Client: The target is a DUF1775 domain-containing protein from Pseudomonadota.

Target sequence: MKKCFTLLALMGATAAQAHVTLDPSTATAGAYQKLAFRVGHGCDGKATTGLTVTLPDGATHAKPMPKPGWKIAVTDSGALHEISWRGGSLPDAYFDEFVVQVKLSGEPGKLYFRVVQECGKVSVAWDEIAGEKMKAPAPVLDVLPAPAGAQAHAH

Starting nanobody, numbered sequentially: QVQLVESGGGLVQAGGSLRLSCAASGFTSDFSVVHWYRQAPGKEREWVAAINYYIGRPHYADSVKGRFTISRDNAKNTVYLQMNSLKPEDTAVYYCNVEEPTVTVTTDDYWGQGTQVTVSA

The predicted pose of the binder on its target:
């Protein structure tokens, strides 16, 4: 049945193929958690040259994993908390992960990580949280309640 | 060397508008962020807004969201803070600040001298 291929092409939602996604999709409140921001495509076939992730209030103490070929910076001023990878080149034909460890708050719920993907002078913002038709949704982490009696580690 | 000059402060009636400018040069990092802070007499310095200089993404404190707009003009090396619907509680010295983040959390912060904004009832 050749229908599904044609139907997907007709919907024209190739932005879904370019989504920046998050692994894992769930985590436990109060834990230190490794987050991998997965980039599976460039912007309209152009290589990814930058990724900037804005952290929600529920994710703190960000510590990025070293990434050869990329410059990394952490912004932690005012109410702005971000991690930026810039100066590399991820061709459209490949995928990669941009990895950070964070401390999750004790509050369960969804955390949205707004992302800007740069492809040279063009960029895509992955920052839609709610709407009838999301073309560029923010990566989401579903934070589950800690088991009763569990304690968050003190820093 | 990063150099910052604020301008555009003054006296304005409540409900009025004012545009602050921060002429900023000497950025050495692909990660530069320009901030506006404000400080009223006897109060702690308060973060107002920020813009990623090369990405152009704005960020706002809840107290100013919907009233203030931060923007940049790369050709003039200038960041603007458009302040609309001003209230007496917006009265403060406004500071431009440039953060030059690195691979670590530690950054060099650069501050202007400030520009006074006074909003009369």
């Amino acid at each position: 049945m050749k229908k599904c291929f044609t139907l997907l092409a007709l919907m024209g939602a190739t932005a879904a193929q370019a989504h920046v996604t998050l692994d894992p999709s769930t985590a436990t409140a109060g834990a230190y958690q490794k987050l991998a921001f997965r980039v599976g495509h460039g912007c309209d076939g152009k290589a990814t040259t930058g990724l900037t992730v804005t952290l929600p209030d529920g994710a703190t103490h960000a510590k990025p994993m070293p990434k050869p070929g990329w410059k990394i910076a952490v912004t932690d001023s005012g109410a702005l908390h971000e991690i930026s990878w810039r100066g590399g080149s991820l061709p459209d034909a490949y995928f990669d992960e941009f990895v950070v460890q964070v401390k999750l708050s004790g509050e369960p719920g969804k955390l949205y990580f707004r992302v800007v993907q740069e492809c040279g002078k063009v960029s895509v913002a992955w920052d839609e949280i709610a709407g009838e038709k999301m073309k560029a949704p923010a990566p989401v982490l579903d934070v589950l309640p800690a088991p009763a009696g569990a304690q968050a580690h003190a820093h | 060397q990063v150099q910052l000059v604020e301008s555009g402060g003054g006296l304005v009636q409540a409900g009025g508008s004012l545009r602050l400018s921060c002429a900023a040069s000497g950025f050495t990092s692909d990660f530069s962020v320009v901030h506006w802070y404000r400080q009223a007499p006897g109060k702690e310095r308060e973060w107002v807004a920020a813009i990623n200089y090369y990405i152009g993404r704005p960020h706002y404190a809840d107290s100013v969201k919907g009233r203030f707009t931060i923007s940049r003009d790369n050709a003039k090396n200038t960041v603007y803070l458009q302040m609309n619907s001003l209230k007496p509680e917006d009265t403060a010295v406004y500071y431009c600040n440039v953060e030059e983040p690195t691979v670590t959390v530690t950054t060099d912060d650069y501050w202007g001298q400030g520009t006074q904004v006074t909003v009369s009832a």

Consultant: All structures and binding outcomes here are predictions, with no experimental measurement behind them.

Client: What happens to predicted affinity when the binder takes the edits aspartate 30 to serine and proline 101 to valine?

Consultant: It falls sharply, and no reliable pose emerges. Asp30, in CDR1, forms a salt bridge with target Lys71, while Pro101, in CDR3, rests on target Ala73. Losing the charge or proline's rigidity could be responsible. The starting design remains the reference.

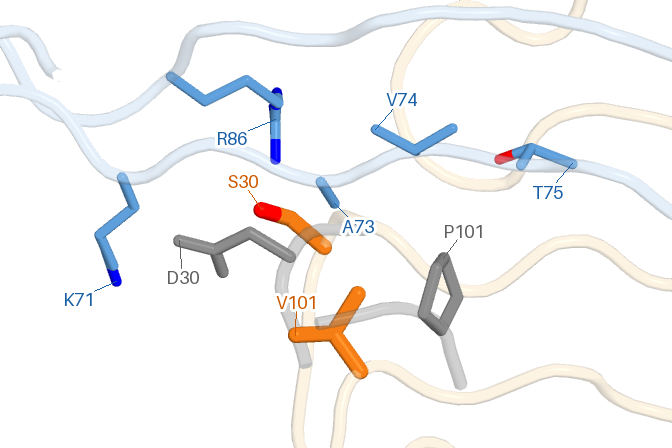
Aspartate 30 to serine and proline 101 to valine, overlaid on the earlier pose near target Lys71, Ala73 and Arg86, with old side chains gray, new ones orange and target residues blue. Throughout, dashed lines are the polar contacts of just the one model drawn; the text counts only contacts that most of the models share.

Client: Tighter or looser binding after aspartate 30 to glutamate and serine 32 to alanine?

Consultant: Tighter, by prediction. Glu30 keeps the salt bridge to target Lys71 and the backbone hydrogen bond to target Arg86, and now also pairs with Arg86's charge and lies against it. Its extra length probably lets it reach both. Position 32 has no lasting contact either way. Both edits enter the reference.

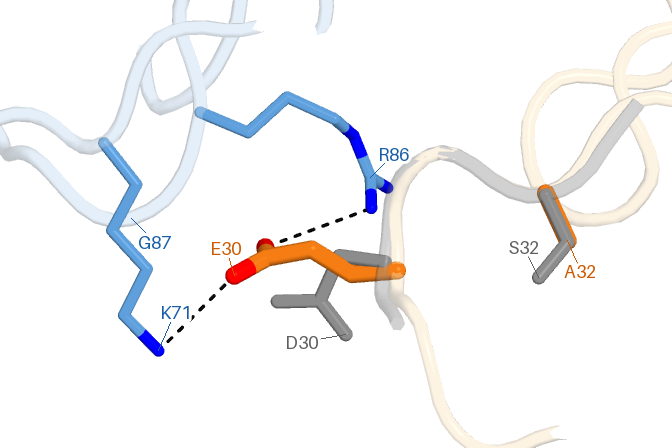
Aspartate 30 to glutamate and serine 32 to alanine, near target Lys71 and Arg86.

Client: Would isoleucine 55 to histidine and arginine 57 to asparagine, both in CDR2, disrupt binding?

Consultant: No, predicted binding looks undisturbed. His55 hydrogen-bonds to target Thr52 where isoleucine packed, and still touches Val116 and Glu118. Asn57 stays on target Val116, giving up both a salt bridge to Asp127 and an unfavorable approach to Arg114, which may cancel out. The reference stands.

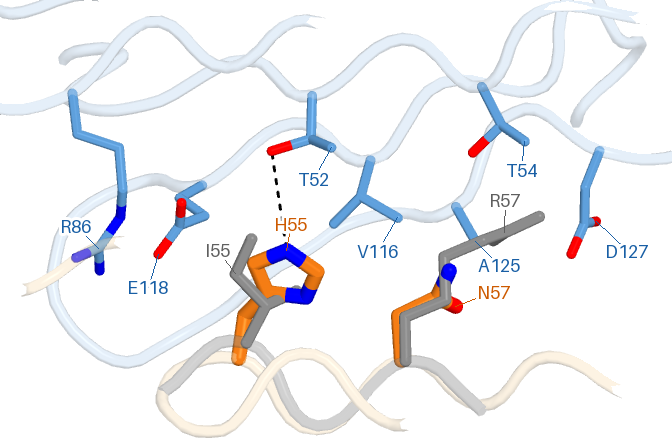
Isoleucine 55 to histidine and arginine 57 to asparagine, near target Thr52, Val116, Glu118 and Asp127.

Client: How does affinity respond to valine 33 to leucine and histidine 59 to leucine?

Consultant: Predicted affinity plunges, leaving no dependable pose. His59, in CDR2, lies on target Leu80 and hydrogen-bonds to Glu82, a bond leucine's side chain cannot make. Val33 only grazes target Thr75 and Leu80, though a larger residue might crowd them. Neither edit is kept.

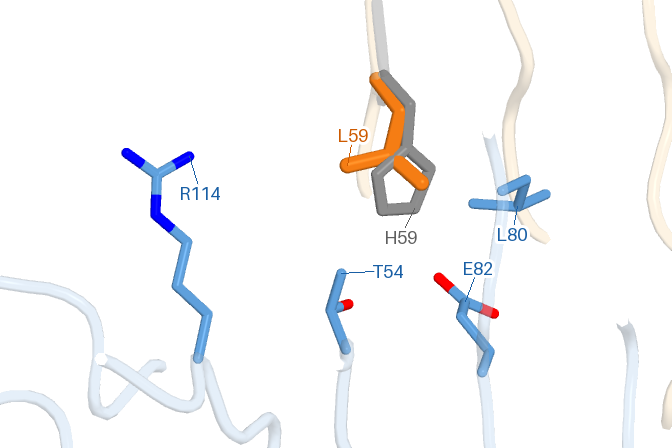
Histidine 59 to leucine, near target Leu80 and Glu82.

Client: Tighter or looser with arginine 57 to tyrosine and aspartate 108 to tyrosine?

Consultant: Tighter in the model. Tyr57 spreads over target Val116, Ala125 and Asp127, and a hydrogen bond to Asp127 replaces the salt bridge. A neutral ring plausibly suits this patch, covering more surface without repelling target Arg114. Position 108, in CDR3, makes no steady contact, though an indirect contribution is possible. This design becomes the reference.

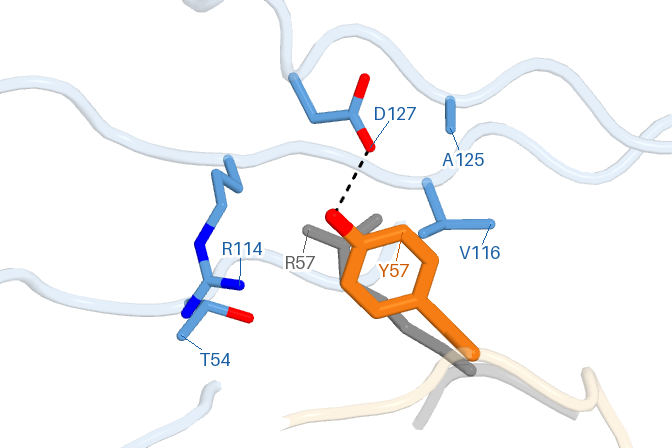
Arginine 57 to tyrosine, near target Arg114, Val116, Ala125 and Asp127.

Client: Would glutamate 30 to aspartate and tyrosine 57 to arginine disrupt binding?

Consultant: Yes, predicted binding suffers badly. Asp30 loses the salt bridge to target Arg86, Arg57 touches only target Val116, and the binder's Ile55 leaves target Glu118. Since Ala32 and Tyr108 are still present, this suggests the earlier gains come mainly from Glu30, Tyr57 or both. The reference keeps them.

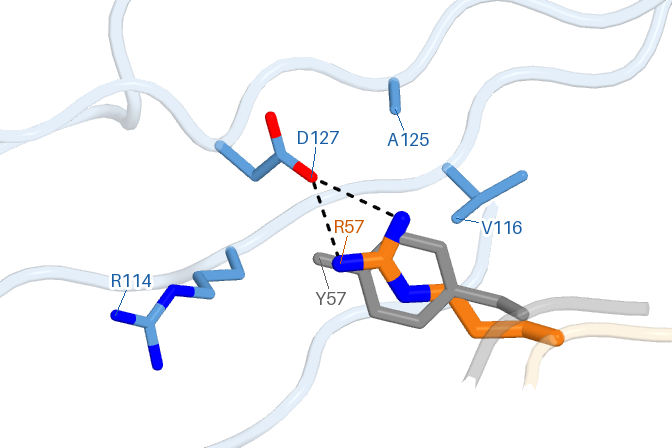
Tyrosine 57 to arginine, near target Val116, Ala125 and Asp127.

Client: What becomes of affinity with glutamate 30 to tryptophan and phenylalanine 31 to glutamine?

Consultant: It is predicted to drop steeply. Trp30 lies on target Ser84 and Arg86 but forms no salt bridges. Phe31 spans target Lys71, Ile72, Ala73, Ser84 and Arg86, whereas Gln31 reaches only Ala73. New contacts from the binder's Glu99 to target Thr75 and Ser77 apparently cannot compensate, so the reference stays.

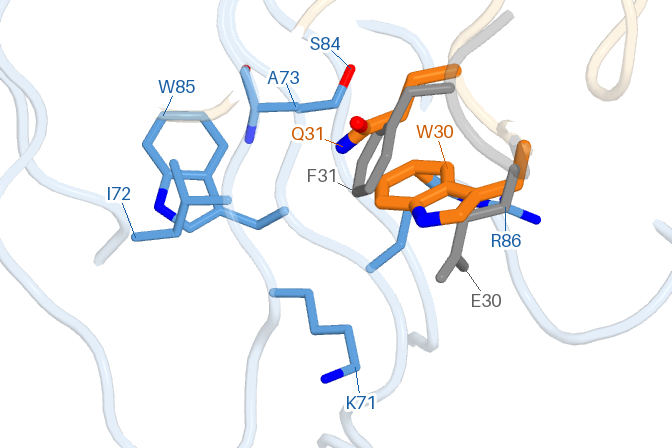
Glutamate 30 to tryptophan and phenylalanine 31 to glutamine, near target Lys71, Ala73, Ser84 and Arg86.

Client: Tighter or looser after asparagine 52 to phenylalanine and threonine 102 to alanine?

Consultant: Much looser, the prediction says. In CDR2, Phe52 trades a hydrogen bond to target Glu82 for packing on target Thr52, and the binder's Ile55 slips off target Val116. The ring may be too bulky for this polar spot. Position 102 only brushes the target before and after. Both edits are dropped.

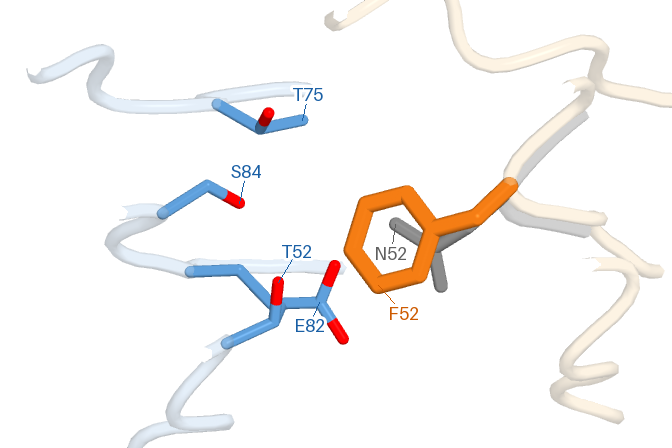
Asparagine 52 to phenylalanine, near target Thr52 and Glu82.

Client: Would phenylalanine 31 to histidine and tyrosine 57 to arginine disrupt binding?

Consultant: Yes, severely in the model, which finds no convincing pose. The pair replaces both Phe31's ring on the target strands around Ala73 and Tyr57's ring beside target Asp127, probably weakening two anchors at once. The reference is unchanged.

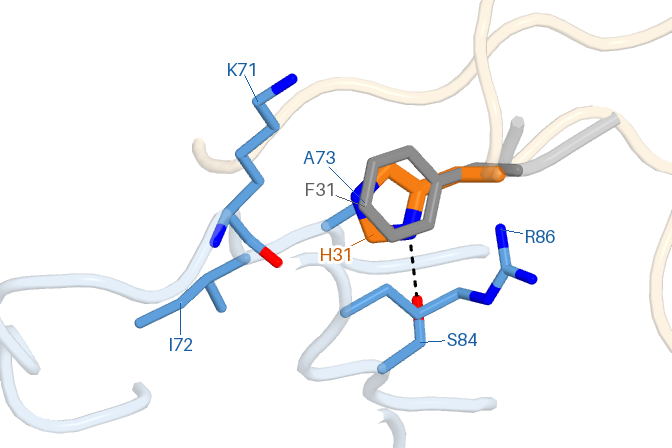
Phenylalanine 31 to histidine, near target Lys71, Ile72, Ala73, Ser84 and Arg86.

Client: What happens to affinity when phenylalanine 31 to histidine comes with valine 103 to aspartate?

Consultant: Computed affinity falls. His31 holds target Ala73, Ser84 and Arg86 but loses Lys71 and Ile72, perhaps because its ring is smaller and more polar. Asp103, in CDR3, only skims the target around Ile72, much as valine does. The binder's Glu99 and Thr104 gain contacts, but the reference stays ahead.

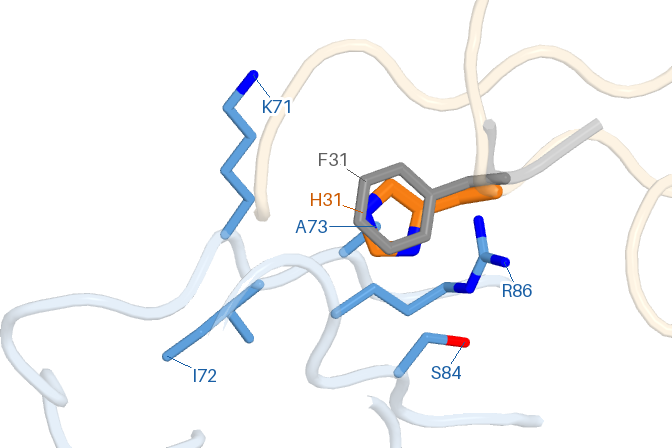
Phenylalanine 31 to histidine, with target Lys71, Ile72, Ala73, Ser84 and Arg86 drawn.

Client: Tighter or looser following histidine 59 to arginine and glutamate 99 to aspartate?

Consultant: Looser, as modelled. Arg59 stays on target Leu80, hydrogen-bonds to Thr54 and turns the Glu82 hydrogen bond into a salt bridge. The shorter Asp99, in CDR3, loses the hydrogen bond to target Ser77. That loss, or a poorer fit for arginine, may outweigh the new charge pair. Neither edit carries forward.

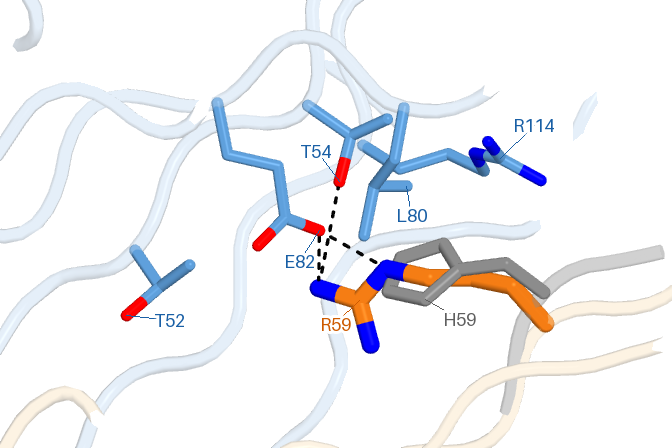
Histidine 59 to arginine, near target Thr54, Leu80 and Glu82.

Client: Would phenylalanine 31 to histidine and asparagine 52 to serine disrupt binding?

Consultant: Yes, the predicted loss is large, with no trustworthy pose. Serine may be too short to reach target Glu82 as Asn52 does, compounding the thinner packing seen with His31. The reference holds.

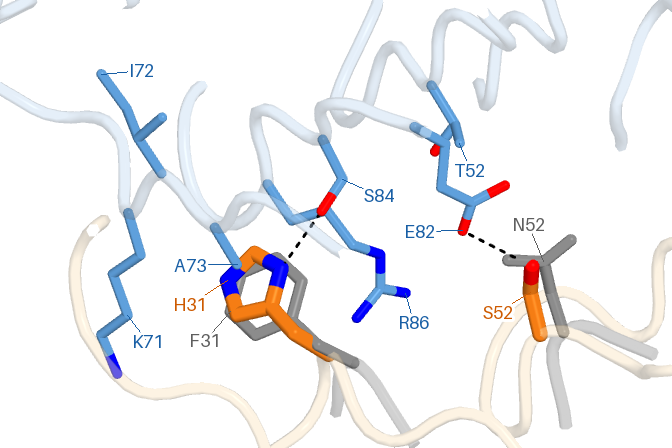
Phenylalanine 31 to histidine and asparagine 52 to serine, near target Ala73, Glu82 and Arg86.

Client: How does affinity change with glutamate 30 to isoleucine and proline 101 to glutamine?

Consultant: It is expected to fall. Ile30 lies against target Lys71 and Arg86 and keeps the backbone hydrogen bond, but both salt bridges go. Gln101 stays on target Ala73 and adds a hydrogen bond to Val74's backbone. Packing seems a poor substitute for charge at 30, though losing proline may also matter. The reference remains.

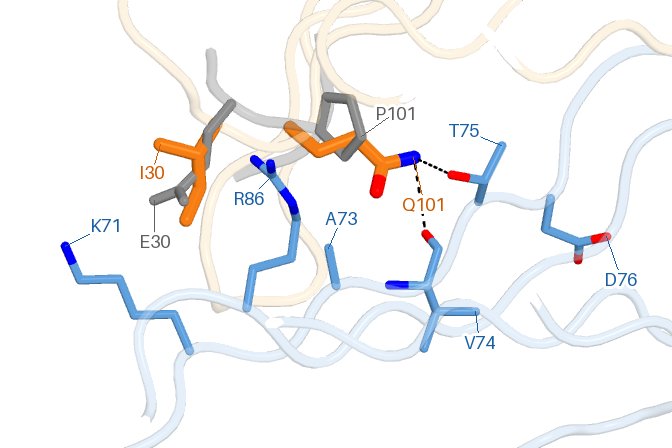
Glutamate 30 to isoleucine and proline 101 to glutamine, near target Lys71, Ala73, Val74 and Arg86.

Client: Tighter or looser after tyrosine 57 to isoleucine and valine 105 to methionine?

Consultant: Looser, by prediction. Ile57 touches target Thr52 and Val116 but loses Ala125 and Asp127, presumably for want of tyrosine's reach and hydroxyl. The binder's Ile55 shifts from target Val116 to Arg86, while position 105, in CDR3, has no stable contact either way. The edits are discarded.

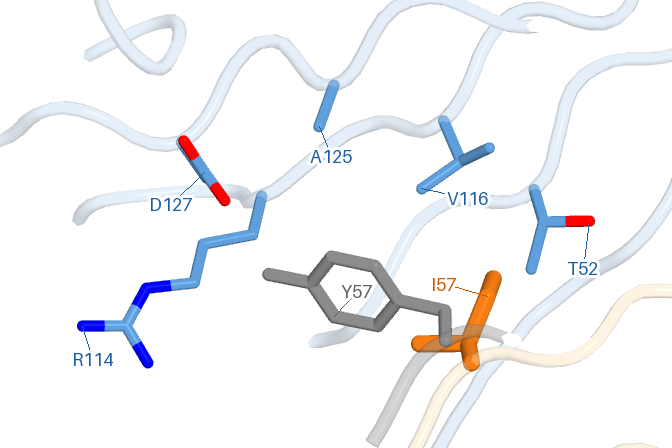
Tyrosine 57 to isoleucine, near target Thr52, Val116, Ala125 and Asp127.

Client: Would histidine 59 to lysine and valine 103 to alanine disrupt binding?

Consultant: Yes, predicted binding weakens greatly. Lys59 forms a salt bridge with target Glu82 and keeps Leu80 but loses Thr54, and the binder's Lys65 now approaches the like-charged target Arg114. Position 103 still only grazes target Ile72. Histidine's compact ring may fit better, though these contacts hardly explain so large a loss. The reference stands.

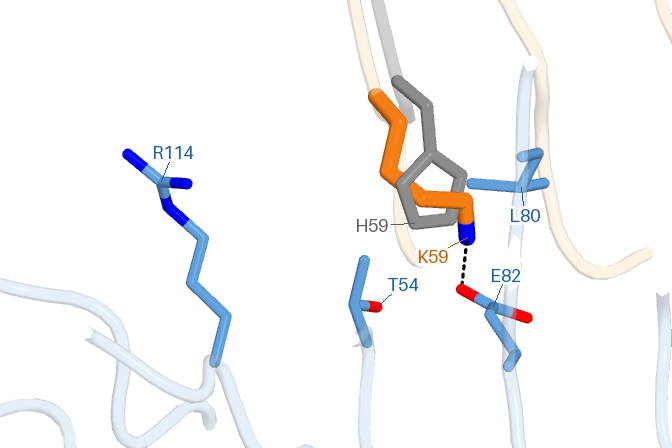
Histidine 59 to lysine, near target Thr54, Leu80, Glu82 and Arg114.

Client: What happens to affinity with phenylalanine 31 to leucine and tyrosine 57 to valine?

Consultant: Predicted affinity drops heavily, and no credible pose appears. Smaller aliphatic side chains probably cannot cover what the rings cover around target Ala73 and Val116, and valine cannot reproduce the hydrogen bond to target Asp127. Neither edit is adopted.

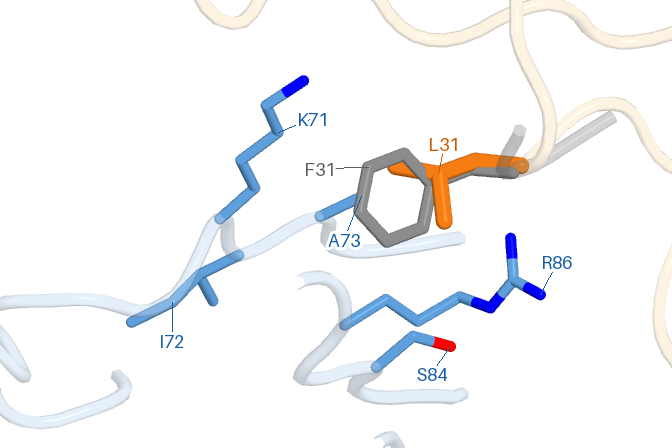
Phenylalanine 31 to leucine, overlaid on the earlier pose near target Lys71, Ala73 and Arg86.

Client: Tighter or looser after tyrosine 54 to glutamate and glutamate 99 to glutamine?

Consultant: Neither, really, as modelled. Position 54, in CDR2, only brushes target Arg86 with either residue. Gln99 rests against target Ser77 instead of hydrogen-bonding to it, so that bond looks dispensable, and its loss alone may not explain the result with Asp99. The reference is retained.

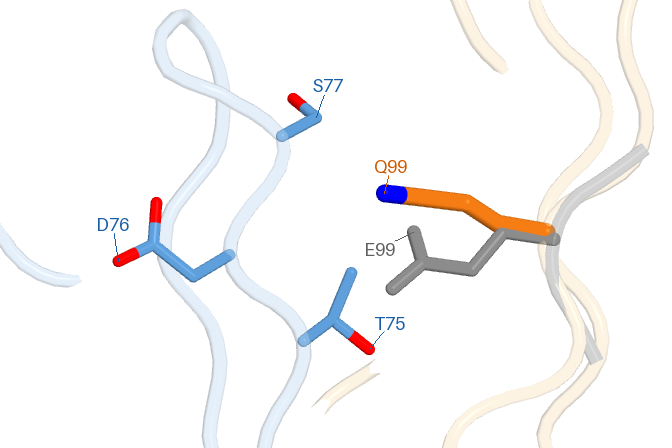
Glutamate 99 to glutamine, near target Thr75, Asp76 and Ser77.

Client: Which design is best overall, and what does this target want?

Consultant: The best is the reference carrying Glu30, Ala32, Tyr57 and Tyr108. It has a confidently modelled interface and is predicted to bind far better than the starting design.

Final sequence: QVQLVESGGGLVQAGGSLRLSCAASGFTSEFAVVHWYRQAPGKEREWVAAINYYIGYPHYADSVKGRFTISRDNAKNTVYLQMNSLKPEDTAVYYCNVEEPTVTVTTYDYWGQGTQVTVSA

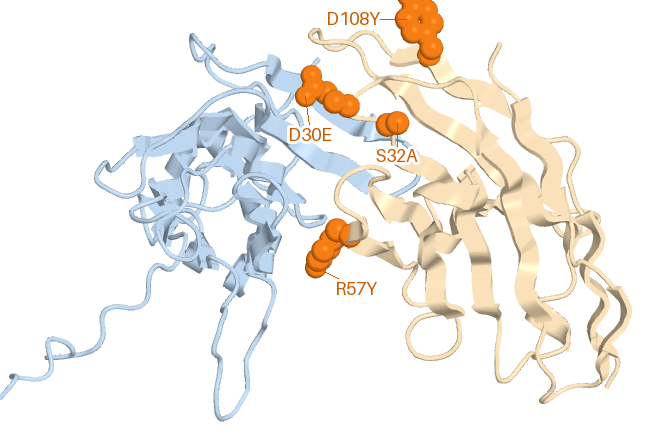
The final complex, with the target pale blue, the binder pale orange and side chains that differ from the start as orange spheres.

Consultant: Because the edits come in pairs, single-position lessons are inferences. In CDR1, the predictions favor a long acidic side chain at 30, reaching target Lys71 and Arg86, and phenylalanine at 31, lying across the strands around them. In CDR2, they favor tyrosine at 57, covering target Val116 and Ala125 and bonding to Asp127, with Asn52 and His59 as compact hydrogen-bond partners for target Glu82.

The binder's framework residues Tyr37 and Trp47 meet the target loop at Gly78 and Ala79, His35 touches target Leu80, and Pro101 sits on target Ala73. Binder positions 54 and 55 seem more tolerant, and 99 appears to accept glutamine.

The predictions argue against removing the charge at 30, shrinking the ring at 31, putting aliphatic residues or arginine at 57, or replacing Asn52 or His59, even when the replacement gains a salt bridge.